Client: The target is acylphosphatase from Proteiniclasticum.

Target sequence: MKRYLIIFQGRVQGVGFRFFTYETATRLKMTGKVRNMTNGHVECEIQGEPEAFQRFFALIMKGNGFLKIEDYTLKELPVVSEEQSFKIVG

Starting minibinder: DVDAVPPGYRVLLSRRFLDRMGTVVMRITINAAGRRVFTVFIFYRNGISPPPPEFESFREFVRSFGDDFKHVLAQLSPEDLRVLEAQ

The predicted pose of the binder on its target:
Amino acid sequence: MKRYLIIFQGRVQGVGFRFFTYETATRLKMTGKVRNMTNGHVECEIQGEPEAFQRFFALIMKGNGFLKIEDYTLKELPVVSEEQSFKIVG
Amino acid sequence: DVDAVPPGYRVLLSRRFLDRMGTVVMRITINAAGRRVFTVFIFYRNGISPPPPEFESFREFVRSFGDDFKHVLAQLSPEDLRVLEAQ
Repeated sequence: MKRYLIIFQGRVQGVGFRFFTYETATRLKMTGKVRNMTNGHVECEIQGEPEAFQRFFALIMKGNGFLKIEDYTLKELPVVSEEQSFKIVG
Repeated sequence: DVDAVPPGYRVLLSRRFLDRMGTVVMRITINAAGRRVFTVFIFYRNGISPPPPEFESFREFVRSFGDDFKHVLAQLSPEDLRVLEAQ
């Protein structure tokens, strides 16, 4: 079980990215949250098993046909032991 | 299956749109708890979708995701819009 903070940059707001992230995380039984940042980036916290994260990240980087991830940052966070779902929070 | 409805749910309104993201389905549903909710599905290629997020209303959805779905929202008829906003 690992938790990551990812900040996505590019054409990531107003293009269905938060929904795509929500659906991908939920399908893989991962937990966390996603929101639009005021600077135009998307902030995602994602938690689950390392194998699930590898698949999650691969699917996200492949995209949904319209979004364009130009850059990202990745940081490990402490695990949240009571989190049961992935949520869109803003 | 874009037309599938979970057991115990009752669909009051369903509209389907083709979009570059995939097939988008907007619904007003009475869920298993008996609550009226607004849901949006996006069906890409795999055919299996997670349970969609539930919103209290169409207006709440538009406030949060109007830009994300602007091309789909532009396809709504005035009557569909009136019914969706009356929730």

Consultant: All structures and outcomes here are computed predictions, with no experiment to confirm them.

Client: What does I42R, in the binder's third strand, do?

Consultant: It ranks lower than the starting design, which remains our template, the best so far. A branched hydrocarbon gives way to a long, charged side chain. Neither design is placed reliably on the target, so contacts cannot explain the loss.

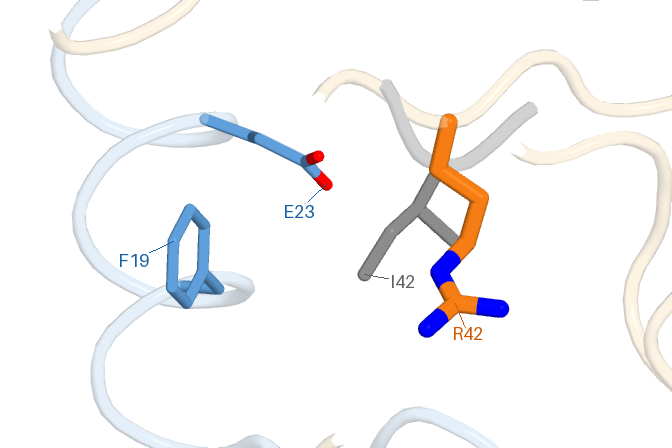
Binder edit I42R, with the old side chain gray, the new one orange, and target F19 and E23 blue. These views use one predicted model apiece and draw its polar contacts as dashes; a bond that most other predictions lack is treated as absent in the text.

Client: What about M21Q and P52W in the loops, with F61N in the first helix?

Consultant: That design scores below the template. Two hydrophobic side chains become polar amides, and a rigid proline becomes a bulky aromatic. The binding mode is uncertain before and after, and no edit can be blamed individually.

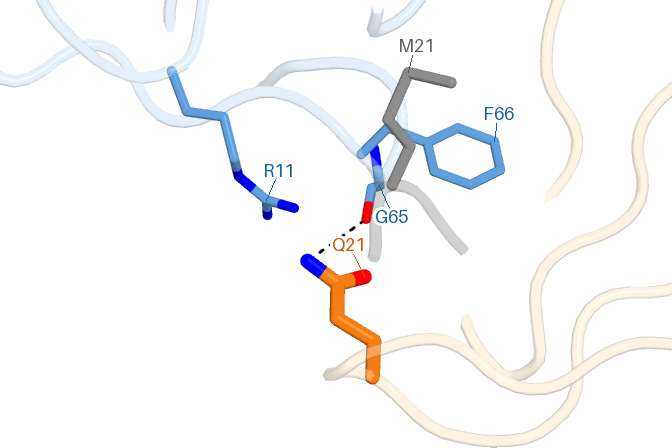
M21Q with target R11, G65 and F66, the old binder overlaid on the new pose.

Client: And F55M in a loop, with D68H in the helix?

Consultant: The pair is predicted to impair binding. It trades a flat ring for a flexible chain and removes a negative charge, but without a dependable pose I cannot say which matters.

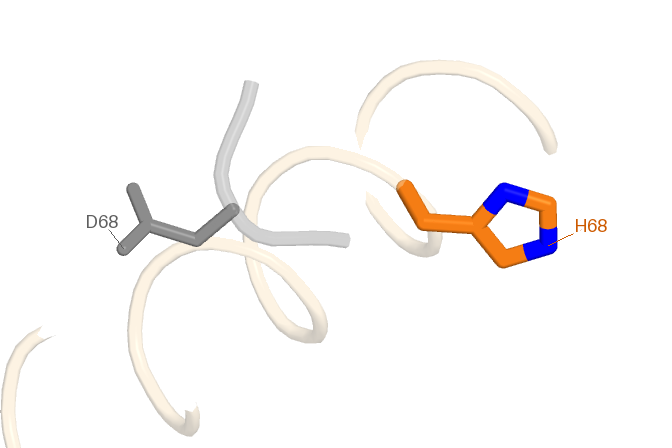
D68H, the old binder overlaid on the new pose, with no target residue near enough to draw.

Client: How does the helix edit F69Q fare alone?

Consultant: It underperforms the template in silico. Glutamine offers less hydrophobic surface than phenylalanine, which might cost packing in the binder or against the target. That is only an inference, since the docking stays unresolved.

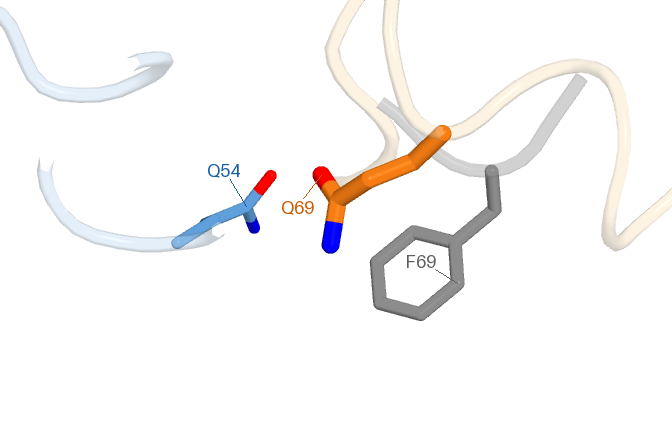
F69Q with target Q54, the old binder superposed on the new pose.

Client: Suppose the helix takes F65A, D68P and F69I together.

Consultant: This also ranks lower. Two aromatic rings disappear, and proline, lacking a backbone NH, can disrupt a helix. Either could contribute, though there are no trustworthy contacts to check.

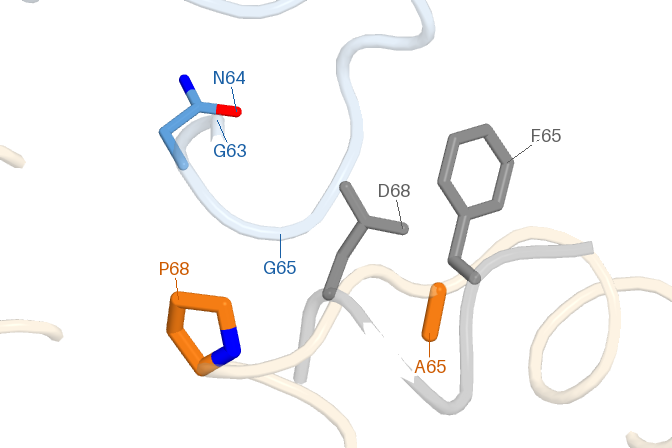
D68P and F65A with target G63, N64 and G65, the old binder overlaid on the new pose.

Client: What happens with A4E, in the loop near the binder's N terminus?

Consultant: It scores about level with the template and is not kept. The added negative charge seems tolerated, but the binder's placement remains undetermined.

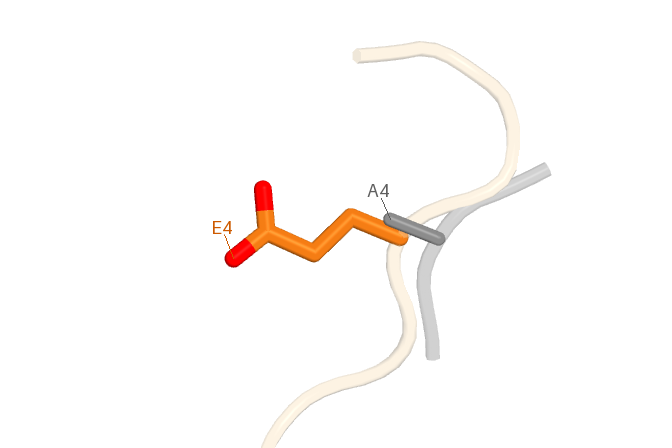
A4E, with no target residue within drawing distance.

Client: How about Y44F in the third strand, I48V in a loop and D68A in the helix?

Consultant: Together they are predicted to impair binding. The edits remove a hydroxyl, a methylene and a carboxylate, respectively. Neither complex is certain enough to connect those losses to the result.

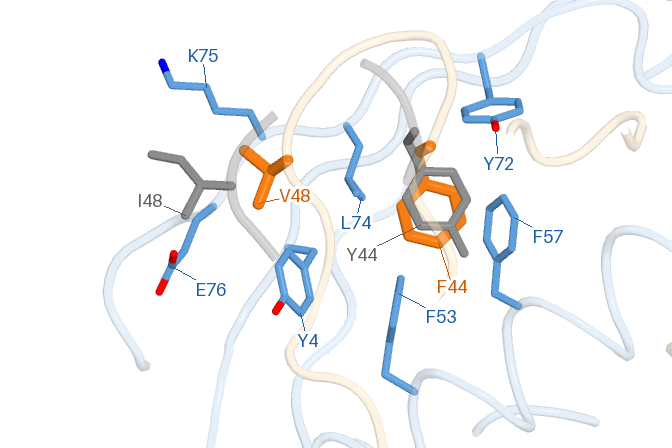
Y44F and I48V with target residues including F53, F57 and Y72, the old binder superposed on the new pose.

Client: What is the effect of F65L, in the helix, on its own?

Consultant: It underperforms the template in silico. Leucine is still hydrophobic, so the size or flat shape of the ring may matter here, which would also fit the lower rank of the design containing F65A. With no reliable placement for either side chain, contacts cannot confirm this.

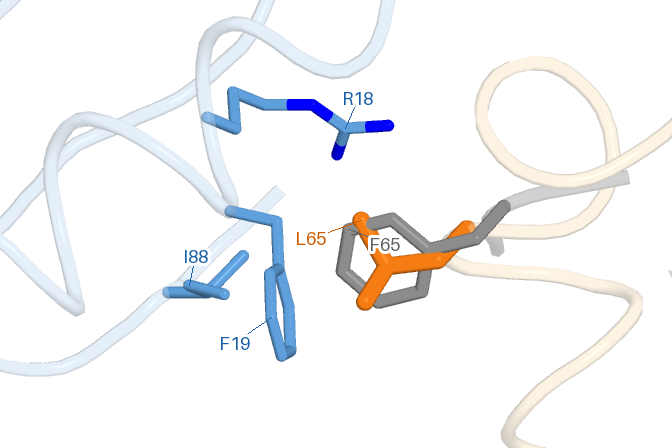
F65L with target R18, F19 and I88.

Client: And Y44M with the loop edits P50N and P53W?

Consultant: The design scores below the template, still the starting sequence. Replacing two prolines may loosen the loop, while methionine lacks tyrosine's ring and hydroxyl. With the pose unsettled, the cause stays open.

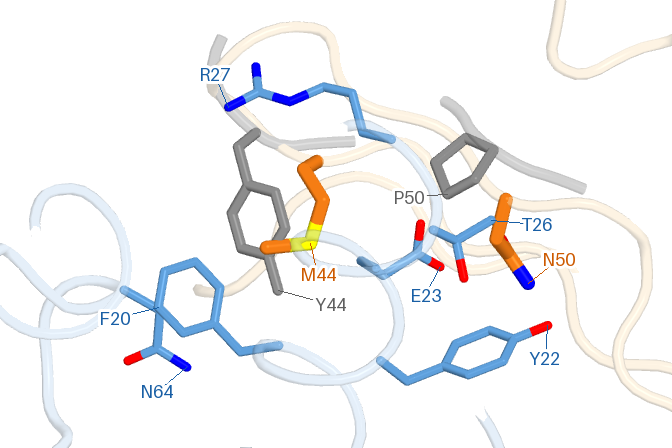
Y44M and P50N with target F20, Y22, E23, T26, R27 and N64.

Client: What does P50F do alone?

Consultant: It ranks far higher and becomes the template. The binder now adopts a well-defined pose, with its F50 lying against target F20, E23, T24 and R27, all helical residues. A phenyl ring can meet both another aromatic and the hydrocarbon parts of polar side chains, so it plausibly anchors the loop there. Simply removing proline may not suffice, since the design containing P50N ranks lower, although its other edits blur that comparison.

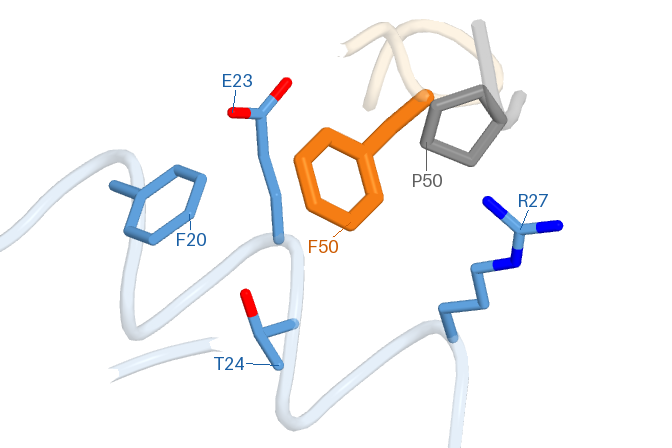
P50F with target F20, E23, T24 and R27, the old binder overlaid on the new pose.

Client: On that template, what comes of P53L, F61I and F69M?

Consultant: The modelled interface deteriorates sharply. In the template, binder P53 rests against target F19, Y22 and E23, while binder F61 and F69 also reach target F19. After the edits, the pose is no longer reliable. All the replacements are hydrophobic, which suggests that shape matters around target F19, though their effects cannot be separated.

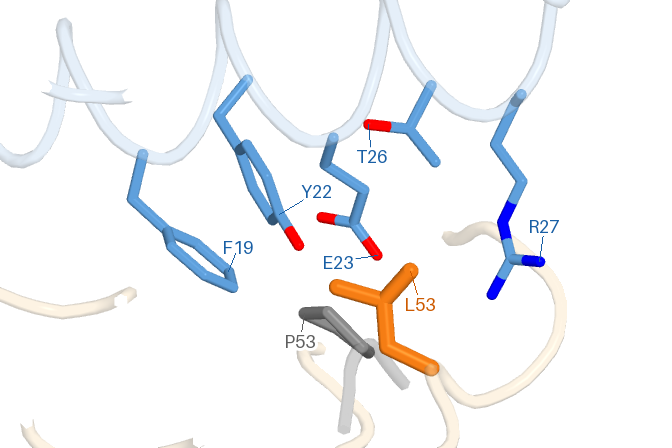
P53L with target F19, Y22, E23, T26 and R27.

Client: What about V40M, in the third strand?

Consultant: It scores below the template. Either side chain touches target F19, and binder M21 gains contact with target G16. However, the binder's helix loses hydrogen bonds: from its S64 backbone to target R18, and from its D67 and D68 to the backbones of target G14 and G16, respectively. The longer methionine may shift the binder enough to disturb them.

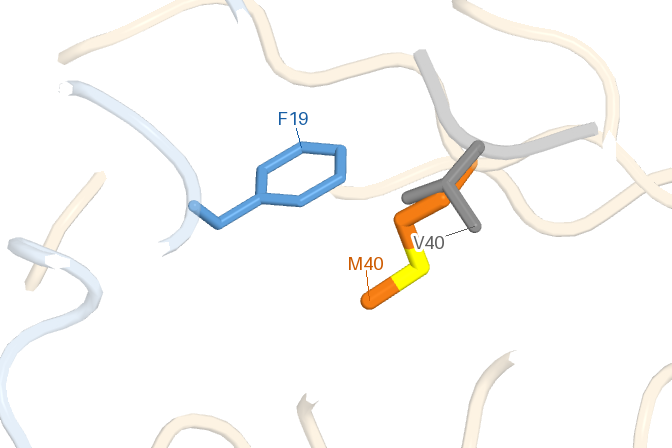
V40M with target F19.

Client: And F61R by itself?

Consultant: It is predicted to impair binding severely. Binder F61 sits against target F19, whereas the arginine design has no dependable placement. A charged group is probably costly to bury in that aromatic contact. The designs containing asparagine or isoleucine here also rank lower, consistent with a preference for phenylalanine.

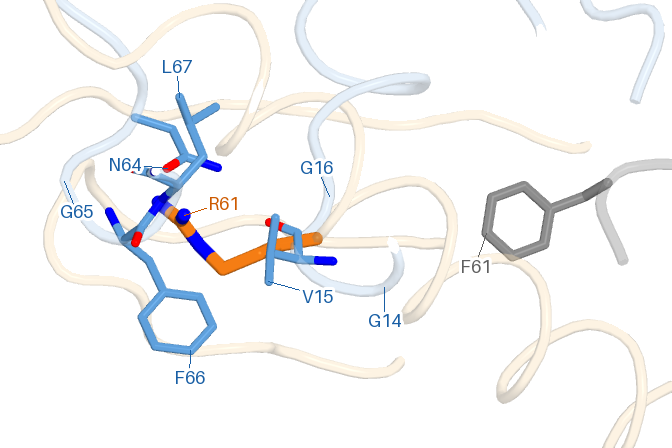
F61R with target residues including G14, V15, G16 and F66, the variant overlaid on the earlier design's pose.

Client: How does Y44L compare?

Consultant: It ranks far lower than the template. Binder Y44 lies against target F20 and N64 and hydrogen-bonds to target E23. Leucine supplies neither a ring nor a hydroxyl, and the docking becomes uncertain. This edit cannot tell us which feature matters more.

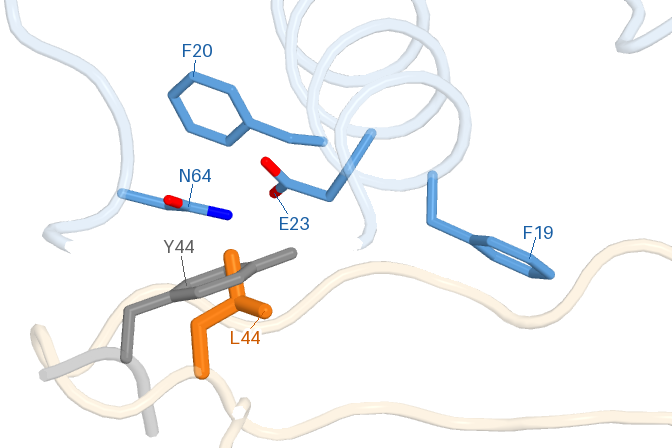
Y44L with target F19, F20, E23 and N64.

Client: What of R20P in a loop, T29V in the second strand and S64L in the helix?

Consultant: The design outperforms the template in silico, and all three edits carry forward. Binder P20 touches target F66 as the arginine does, and position 29 has no consistent target contact either way. Binder L64 retains serine's backbone hydrogen bond to target R18 and its contact with target I88. Elsewhere, binder R45 gains a hydrogen bond to the backbone of target G65. Leucine may suit its hydrophobic neighbor better, and proline may steady its loop, but neither effect is isolated.

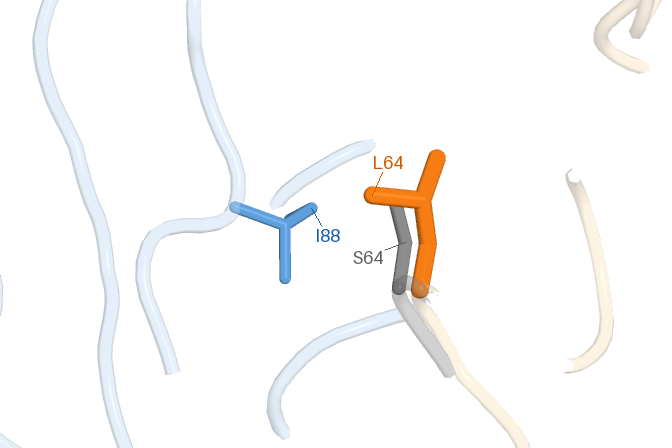
S64L with target I88.

Client: What do L13R, in the first strand, and I42V do?

Consultant: The modelled interface improves, making this the template. Binder residue 13 has no lasting target contact before or after, and V42 meets target F19 just as isoleucine does. Binder D68 gains packing against target R18 and F19 while losing a hydrogen bond to the backbone of target G16, and binder K70 now touches target G14. The smaller valine might let the helix settle differently, but L13R could also contribute.

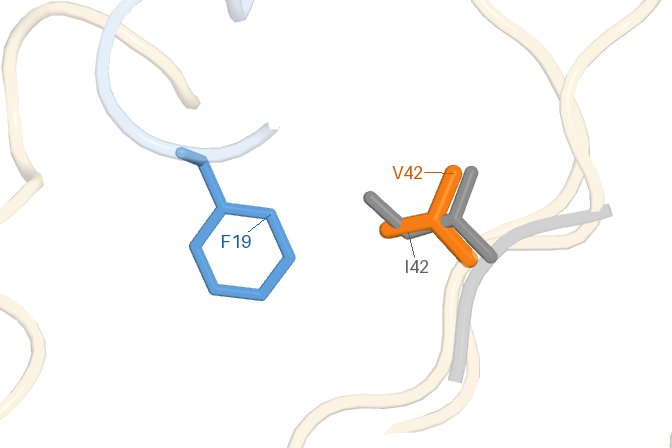
I42V with target F19.

Client: And I48R together with D67T?

Consultant: The ranking is essentially unchanged, so the template stays. Binder I48 contacts target F20 and K62; arginine keeps the former contact but brings a positive charge near target R27 and K62. At binder position 67, threonine preserves the hydrogen bond to target N36 and exchanges the one to the target's G14 backbone for one to target R18. The effects may cancel, or both may be small.

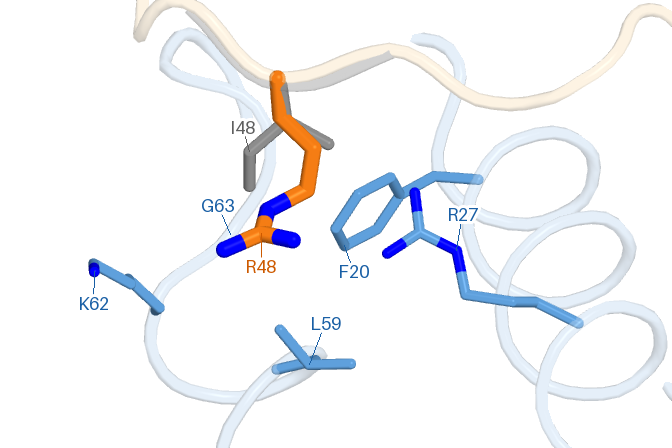
I48R with target F20, R27, L59, K62 and G63.

Client: How does Y44F fare with I48Y?

Consultant: It scores far below the template. Binder F44 still meets target F20 and N64 and adds target F19, but loses the packing and hydrogen bond with target E23. Binder Y48 keeps isoleucine's partners, adds target L59 and hydrogen-bonds to target K62. Meanwhile, binder V40 and F55 lose touch with target F19, and binder R45 loses its bond to target G65. The missing hydroxyl is a plausible cause, as every design replacing Y44 ranks lower, but the bulkier Y48 could also displace the interface.

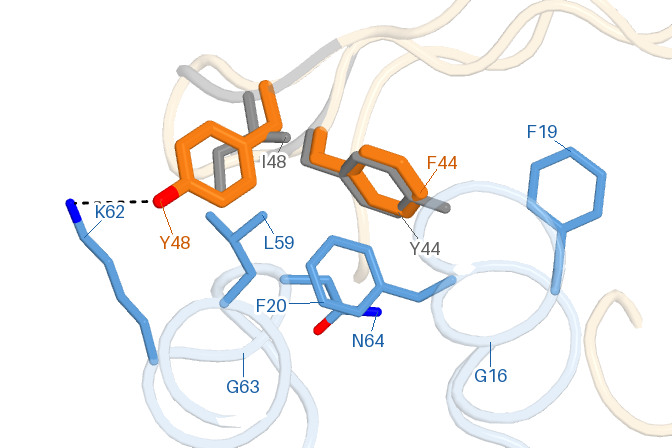
Y44F and I48Y with target residues including F19, F20, L59, K62 and N64.

Client: Which design is best overall?

Consultant: The template carrying L13R, R20P, T29V, I42V, P50F and S64L. It ranks far higher than the start, and its interface is predicted with confidence.

Final sequence: DVDAVPPGYRVLRSRRFLDPMGTVVMRIVINAAGRRVFTVFVFYRNGISFPPPEFESFREFVRLFGDDFKHVLAQLSPEDLRVLEAQ

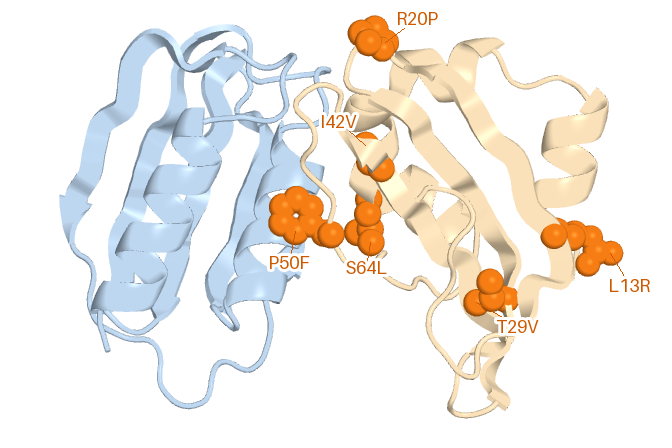
The final complex, with the target pale blue, the binder pale orange and side chains differing from the start as orange spheres.

Client: What does this target want from a binder?

Consultant: The predictions favor a closely fitted hydrophobic surface around target F19, made of binder V40, V42, P53, F55, F61, F65 and F69: compact side chains on the strand, aromatic rings on the helix. Around target F20 and E23, they favor phenylalanine at binder position 50, the clearest single gain, and tyrosine at 44, which offers both packing and a hydrogen bond.

Polar contacts complete the modelled site. Binder D68 forms a salt bridge with target R18, binder D67 hydrogen-bonds to target G14 and N36, and binder R45 and N46 bond to the backbone at target G65 and G63. Nearby, binder P20 and M21 cover target F66.

The predictions argue against arginine at binder positions 42 or 61, a longer side chain such as methionine at 40, replacing Y44, and giving up the rings at 65 or 69.